Side-chain replacements in a nanobody against a Streptomyces protein

The target is a sporulation related domain-containing protein from Streptomyces.

Target sequence: MKRTAETDRVSMRDRLADPTLLDSAFAVAVGVTNGQMRYRLAVPVGGSRRAGFLTVANDAEAEATLSALAGRQGFPSVRLRGNASAHGASRTVIWGEDFPRSDAVTRWRRLGYSDEAIVRYEQQSSGSL

Starting nanobody, numbered sequentially rather than by an antibody scheme: QVQLVESGGGVVQPGRSLRLSCAASGFDISSYLMGWYRQAPGKQRELVASIYGEAGITNYADSVKGRFTISRDNSKNTMYLQMNSLKPEDTAVYYCATAKITLSSYPVKWHWGQGTQVTVSS

Computed backbone of the complex, before any changes:
Amino acid sequence: MKRTAETDRVSMRDRLADPTLLDSAFAVAVGVTNGQMRYRLAVPVGGSRRAGFLTVANDAEAEATLSALAGRQGFPSVRLRGNASAHGASRTVIWGEDFPRSDAVTRWRRLGYSDEAIVRYEQQSSGSL
Amino acid sequence: QVQLVESGGGVVQPGRSLRLSCAASGFDISSYLMGWYRQAPGKQRELVASIYGEAGITNYADSVKGRFTISRDNSKNTMYLQMNSLKPEDTAVYYCATAKITLSSYPVKWHWGQGTQVTVSS
Repeated sequence: MKRTAETDRVSMRDRLADPTLLDSAFAVAVGVTNGQMRYRLAVPVGGSRRAGFLTVANDAEAEATLSALAGRQGFPSVRLRGNASAHGASRTVIWGEDFPRSDAVTRWRRLGYSDEAIVRYEQQSSGSL
Repeated sequence: QVQLVESGGGVVQPGRSLRLSCAASGFDISSYLMGWYRQAPGKQRELVASIYGEAGITNYADSVKGRFTISRDNSKNTMYLQMNSLKPEDTAVYYCATAKITLSSYPVKWHWGQGTQVTVSS
């Protein structure tokens, strides 16, 4: 199932400590498929949310996402995270502060996730030893 | 040399329309990010609308969706902003801006026009 701005909104409502940030969220046009514009949801920084990201399907979607967010209020320092190593590989666009790959609690707090969401992700992560 | 020249600003009453133009030279607008930004006194500059790449992917600020339309004429190397149903809160200096988007590095290098004033008042 392809991710959409609506599925992104549902997911982020579940995760954010302050879901009112969704009132300022931006539907990013990332491409055109069969004559229809395809959208993802970008949630700005604010309060405890010091960083954000979107993972998109390919280079073209990443370029469109960068172009849509560059210079937009609430999306400081928009950039790609890391180097893509494979053709057709997904890309991650980030904004705001850096956040670690390996320190999940720091990452989730930087992303402004609720304590409930962080606990839930810790339980999921701890089952993988 | 990249140059951007805005025109079409003016003073209009609420509910009226204006069309801004951005004439570009020194590069081909069809392969660049092109955008309209605005800045009101005492506020940060904000993106209004953008158009990107060969496919012409557009993005709009929520405050202007349904009222403003970005377009371009690649044969004239010119971008436009059609502004309908203008409101006093649309009053600002409007800037044309461009950048080449690459996947290799950040920050994006922006080139800016000088701006054109739009004033919406009774």

Every structure and binding effect described here is computed, not measured.

The N59L variant shows poorer predicted binding than the starting nanobody, which serves as the working design. Asn59, in the binder's framework, rests against target Phe26, Ala29 and Ala68 and forms a hydrogen bond to the backbone of Ala29. Leucine is similar in size but lacks the polar amide, which may account for the decline. The mutant cannot be placed reliably on the target, so its own contacts are unknown.

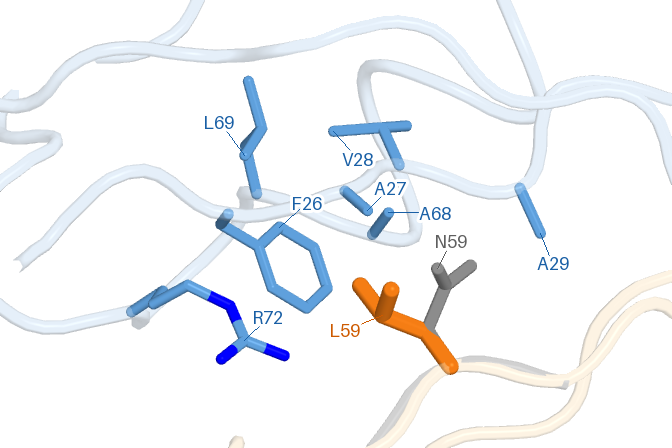
N59L laid onto the earlier design's pose, with the old side chain in gray, the new one in orange and target residues, including Phe26, Ala29 and Ala68, in blue. These views use one predicted model apiece and draw its polar contacts as dashes; the description keeps to bonds found in a majority of the models.

For D28T, the predicted effect on binding is negligible. This CDR1 position makes no lasting contact with the target as either aspartate or threonine, so removing its negative charge presumably matters little. A tie leaves the working design as it is.

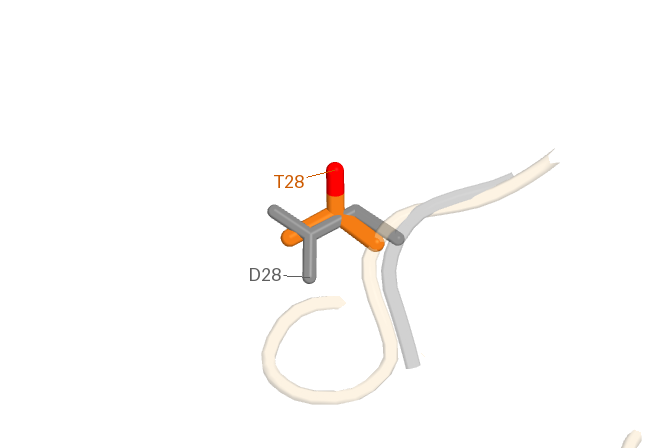
D28T, with no target residue close enough to be drawn.

With L33F, interaction with the target is expected to be disfavored. Leu33 in CDR1 lies against Ser67 on a target helix, whereas the phenylalanine mutant has no dependable modelled placement. Both side chains are hydrophobic, so the likely difficulty is shape: a broad, rigid ring may not fit where a branched aliphatic group does.

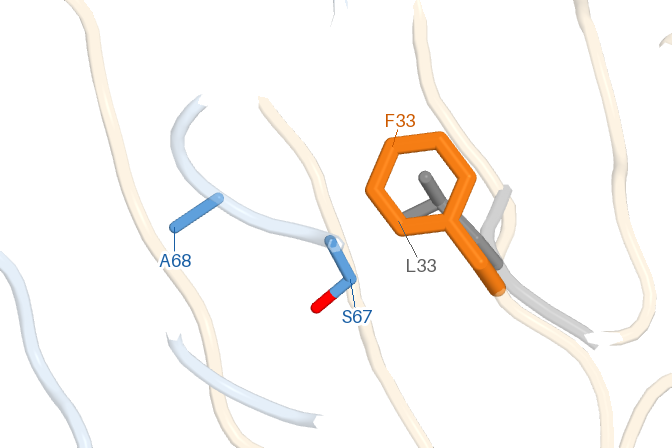
L33F beside target Ser67 and Ala68.

Set against the working design, the Y52Q variant is inferior in predicted binding. Tyr52 in CDR2 covers Glu63, Ala64 and Ser67 of the target helix and also hydrogen-bonds to Glu63. Glutamine can form hydrogen bonds too, but it has no flat aromatic face to lay on a helix. That loss is a plausible cause, although the mutant's bound arrangement is uncertain.

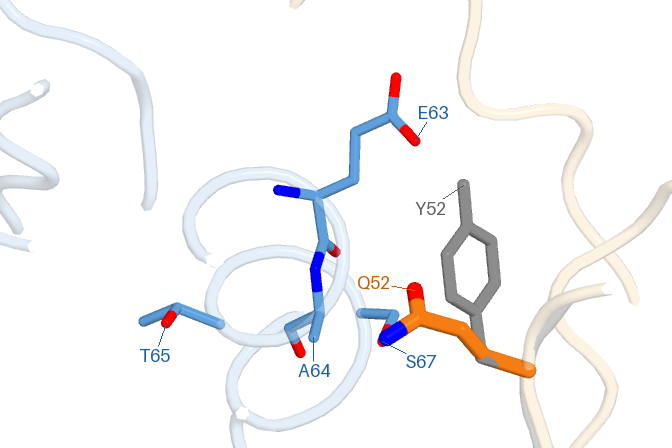
Y52Q laid onto the earlier pose, near target Glu63, Ala64 and Ser67.

The S105G variant shows weaker computed binding. Ser105 in CDR3 has no consistent target contact in the working design, and the mutant yields no trustworthy complex, so contacts do not explain this result. Glycine allows a backbone many more conformations and may loosen the loop.

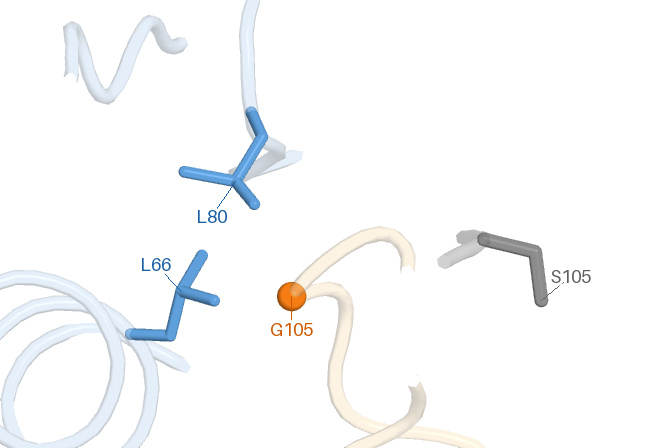
S105G laid onto the earlier pose, with target Leu66 and Leu80.

For L103F, the prediction is unfavorable. Leu103 in CDR3 nestles among target Asp59, Glu63 and Leu80, bridging the helix and a loop. Phenylalanine keeps the hydrophobic character and adds bulk, and the binder's position on the target becomes unclear. The site may have too little room for a ring.

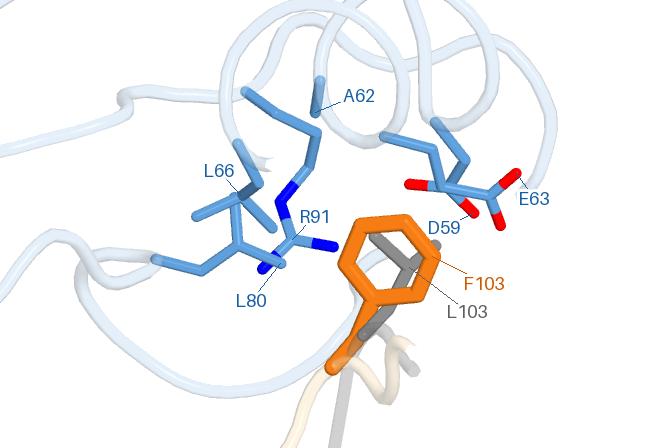
L103F among target Asp59, Glu63, Leu66 and Leu80.

With L103E, interaction with the target is predicted to be disfavored. Again no reliable arrangement takes the place of the leucine's contacts. Glutamate would bring a negative charge close to target Asp59 and Glu63 while offering less nonpolar surface to target Leu80. Together, the two replacements suggest that both shape and hydrophobicity matter here, and Leu103 stays.

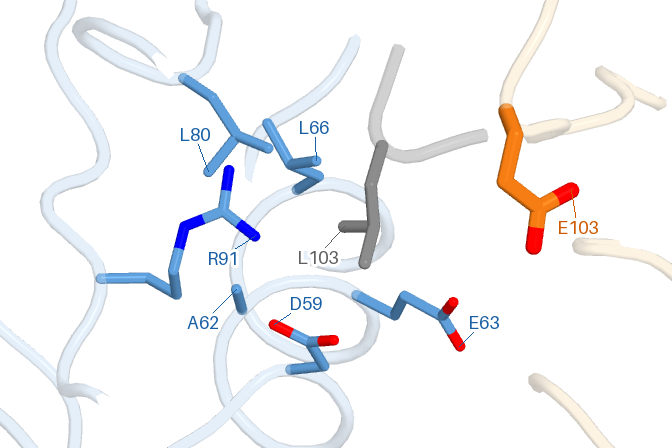
L103E laid onto the earlier pose, among target Asp59, Glu63 and Leu80.

Compared with the working design, the Y106E variant is far superior in predicted binding. Tyr106 in CDR3 has no persistent target contact, and Glu106 only grazes target Val78 and Arg79. The larger changes lie around it. Binder Ser104 gains a backbone-to-backbone hydrogen bond with target Leu80, binder Pro107 settles against target Ser77, and binder Leu103 reaches target Ala62. Meanwhile, binder Ile57 and Asn59 lose their contacts with target Ala29, including the hydrogen bond.

A negative charge near target Arg79 may help, but so light a contact is unlikely to be the whole explanation. The replacement seems to let CDR3 lie more closely along the target loop, showing how a residue can act through its neighbors. Y106E is carried into the working design.

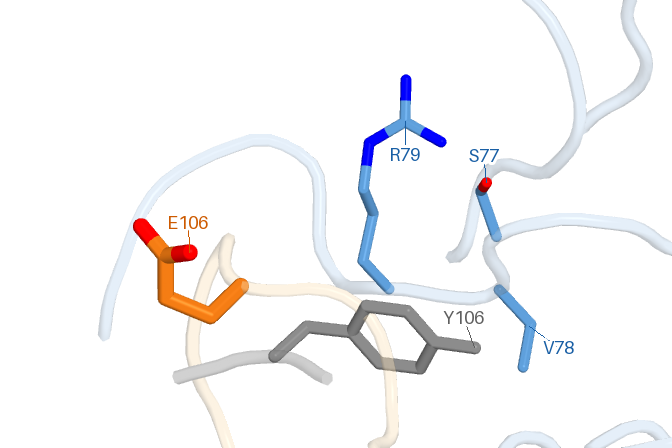
Y106E beside target Ser77, Val78 and Arg79.

The P107V variant shows much poorer predicted binding than this new working design. Pro107 in CDR3 sits against target Ser77 and Arg79, and with valine there is no convincing bound structure. Valine is also small and nonpolar, but it lacks the ring that restrains proline's backbone. Proline probably helps shape the loop as well as supplying contact surface.

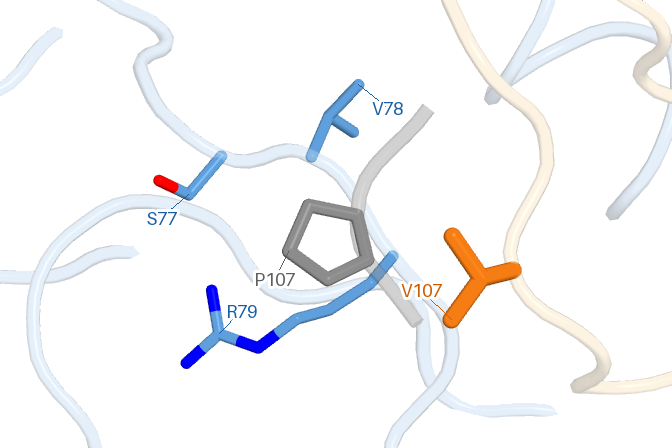
P107V laid onto the earlier pose, next to target Ser77, Val78 and Arg79.

For S105Y, the computed effect is strongly unfavorable. In the working design, binder Ser105 now touches target Gly82 and makes hydrogen bonds to target Asn83, including one involving the backbone. The tyrosine mutant cannot be positioned with any certainty. Its large ring may be incompatible with the close approach of this part of CDR3.

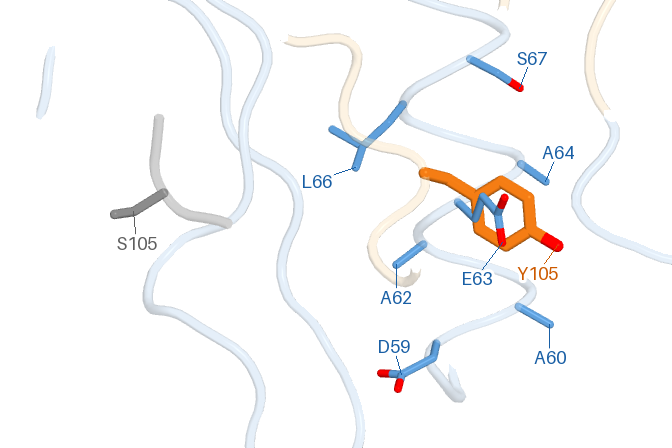
S105Y laid onto the earlier pose, with target residues including Asp59, Glu63 and Ser67.

With Y52S, interaction with the target is expected to be heavily disfavored. Binder Tyr52 hydrogen-bonds to target Glu63 and presses on both Glu63 and Ser67, whereas Ser52 merely brushes Ser67. Serine keeps a hydroxyl group but apparently holds it too near the backbone to reach the glutamate, and the ring's packing surface is gone.

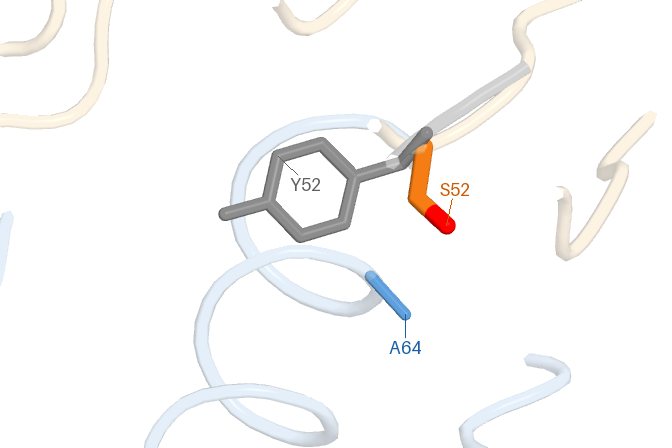
Y52S near target Ala64, with the old binder laid onto the new pose.

Set beside the working design, the Y52E variant is far inferior in modelled binding. It gives up the same tyrosine contacts, and no well-defined complex emerges. Repulsion from target Glu63 may contribute, but neutral glutamine and serine also fare badly. The explanation that fits all three is that this position benefits from a ring carrying a hydrogen-bond donor at its tip.

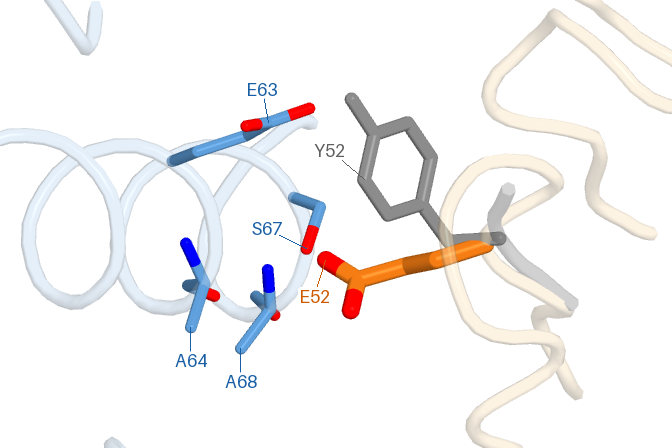
Y52E laid onto the earlier pose, near target Glu63, Ala64 and Ser67.

The V108L variant shows essentially unchanged predicted binding. Val108 in CDR3 fits against target Ala70 and Val78 and shares a backbone hydrogen bond with Val78. Leu108 only skims those residues, while binder Leu47 gains contact with target Arg72. The loss and the gain may offset each other, and the working design keeps valine.

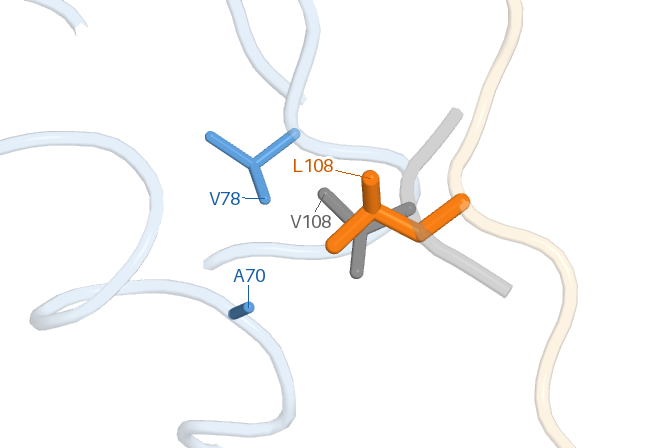
V108L beside target Ala70 and Val78.

For W110L, the predicted effect on binding is favorable. Trp110 in CDR3 lies on target Ala70 and Gly71, which the smaller leucine hardly reaches. Elsewhere, binder Gln44 in the framework comes against target Gln73 and binder Val108 against target Leu66, while binder Leu103 loses target Ala62. Removing the bulky indole may let the surrounding surfaces seat better, even though position 110 itself makes less contact. W110L joins Y106E in the working design.

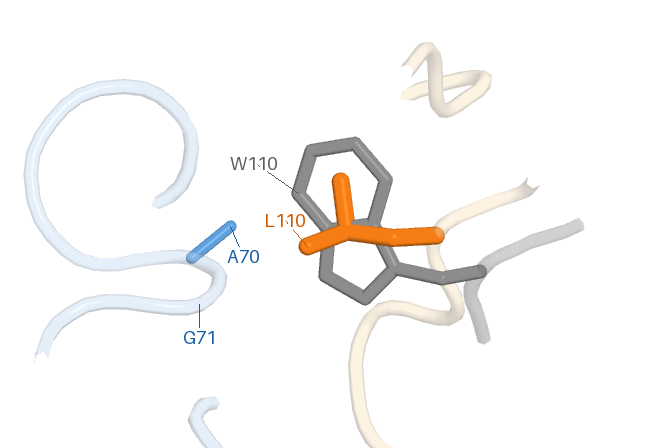
W110L beside target Ala70 and Gly71.

With S105I, interaction with the target is predicted to be strongly disfavored. Binder Ser105 now makes only glancing contact with target Arg79 and Leu80, yet isoleucine leaves the complex poorly defined. Direct contacts explain little here. Since glycine, tyrosine and isoleucine all do worse, serine may suit the loop's conformation by being small and polar without being as flexible as glycine.

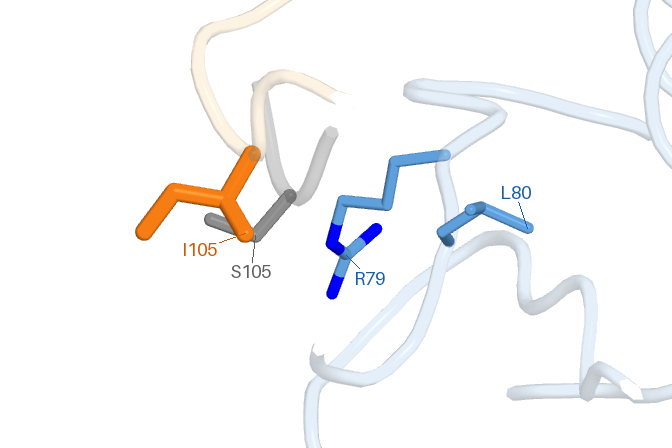
S105I laid onto the earlier pose, near target Arg79 and Leu80.

When D28T is tried on the present working design, its computed binding is practically indistinguishable. Neither Asp28 nor Thr28 of the binder holds a contact with the target. Binder Leu103 regains target Ala62 without evident benefit, and the replacement is not kept.

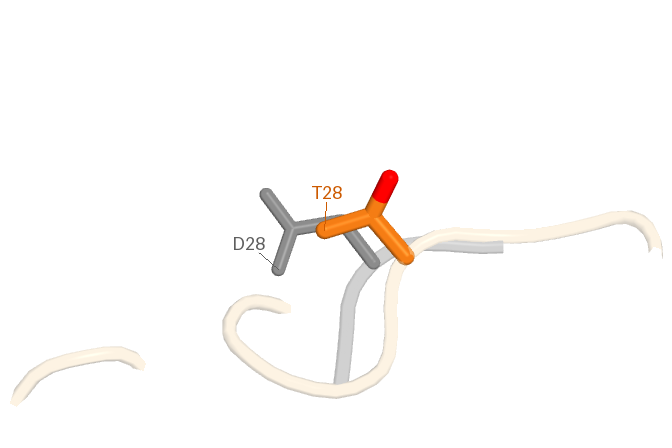
D28T, with no target residue within drawing distance.

The I57E variant shows about the same predicted binding. Ile57 in CDR2 lightly touches target Ala64, and Glu57 has no regular partner on the target. Binder Leu103 picks up target Ala62, while binder Asn59, Ile101 and Val108 lose contact with target Ala68, Glu63 and Leu66, respectively. Position 57 appears peripheral enough to accept a charge, but the working design retains isoleucine.

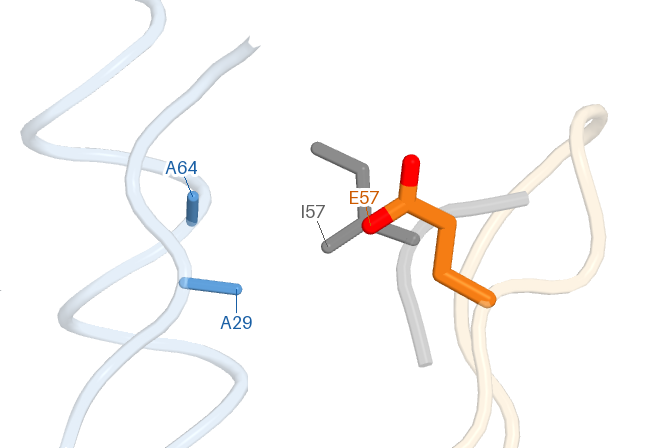
I57E with target Ala29 and Ala64.

For L110M, the prediction is no appreciable effect. The flexible methionine rests on target Ala70 and Gly71 more fully than leucine does. Binder Leu103 gains target Ala62, and binder Ser105 hydrogen-bonds to target Asn83. In exchange, binder Gln44 loses its hydrogen bond to target Gln73, and binder Ile101 and Val108 part from target Glu63 and Leu66, respectively. These shifts seem to cancel, and Leu110 stays.

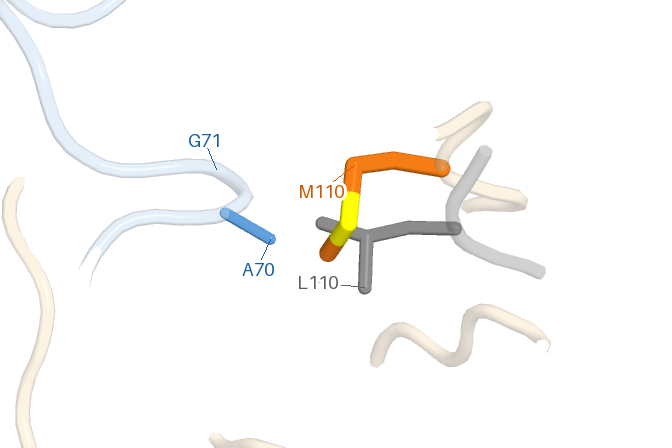
L110M beside target Ala70 and Gly71.

The best design overall is Y106E/W110L, which is predicted to bind far better than the starting nanobody and has a confidently modelled interface.

Its sequence is: QVQLVESGGGVVQPGRSLRLSCAASGFDISSYLMGWYRQAPGKQRELVASIYGEAGITNYADSVKGRFTISRDNSKNTMYLQMNSLKPEDTAVYYCATAKITLSSEPVKLHWGQGTQVTVSS

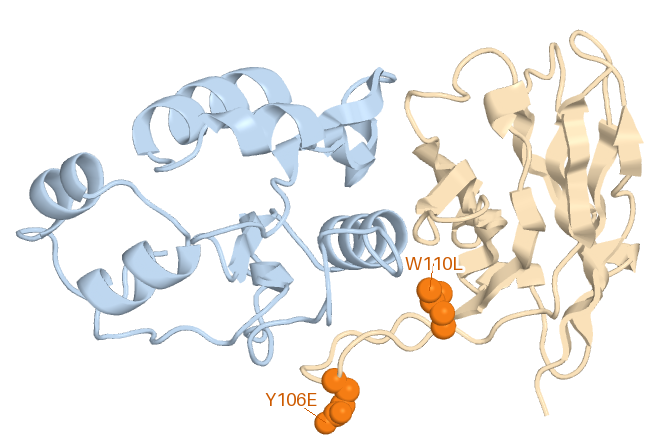
The whole final complex, with the target in pale blue, the binder in pale orange and the Y106E/W110L side chains as orange spheres.

The predictions favor a binder that engages both the target's helical stretch from Asp59 to Ala68 and the loop residues from Ala70 to Leu80. Against the helix, they favor binder Tyr52, with its ring and its hydrogen bond to target Glu63, alongside the aliphatic Leu33, Ile101 and Leu103. Along the target loop, binder Ser104 and Val108 pair their backbones with target Leu80 and Val78, and the preferred residues between them are a small serine at 105, glutamate rather than tyrosine at 106, and a rigid proline at 107. The binder's framework contributes too: Tyr37, Gln44 and Leu47 meet target Ala70 through Gln73, and Asn59 meets target Ala68.

At binder position 110, the predictions prefer leucine to tryptophan, with methionine about as good, and they tolerate threonine at 28, glutamate at 57 and leucine at 108. They argue against phenylalanine at 33 or 103, negative charge at 52 or 103 facing the acidic side of the helix, removal of the ring at 52, and leucine at 59. They also favor leaving Ser105 and Pro107 alone, probably because the shape of CDR3 matters here along with the contacts of its side chains.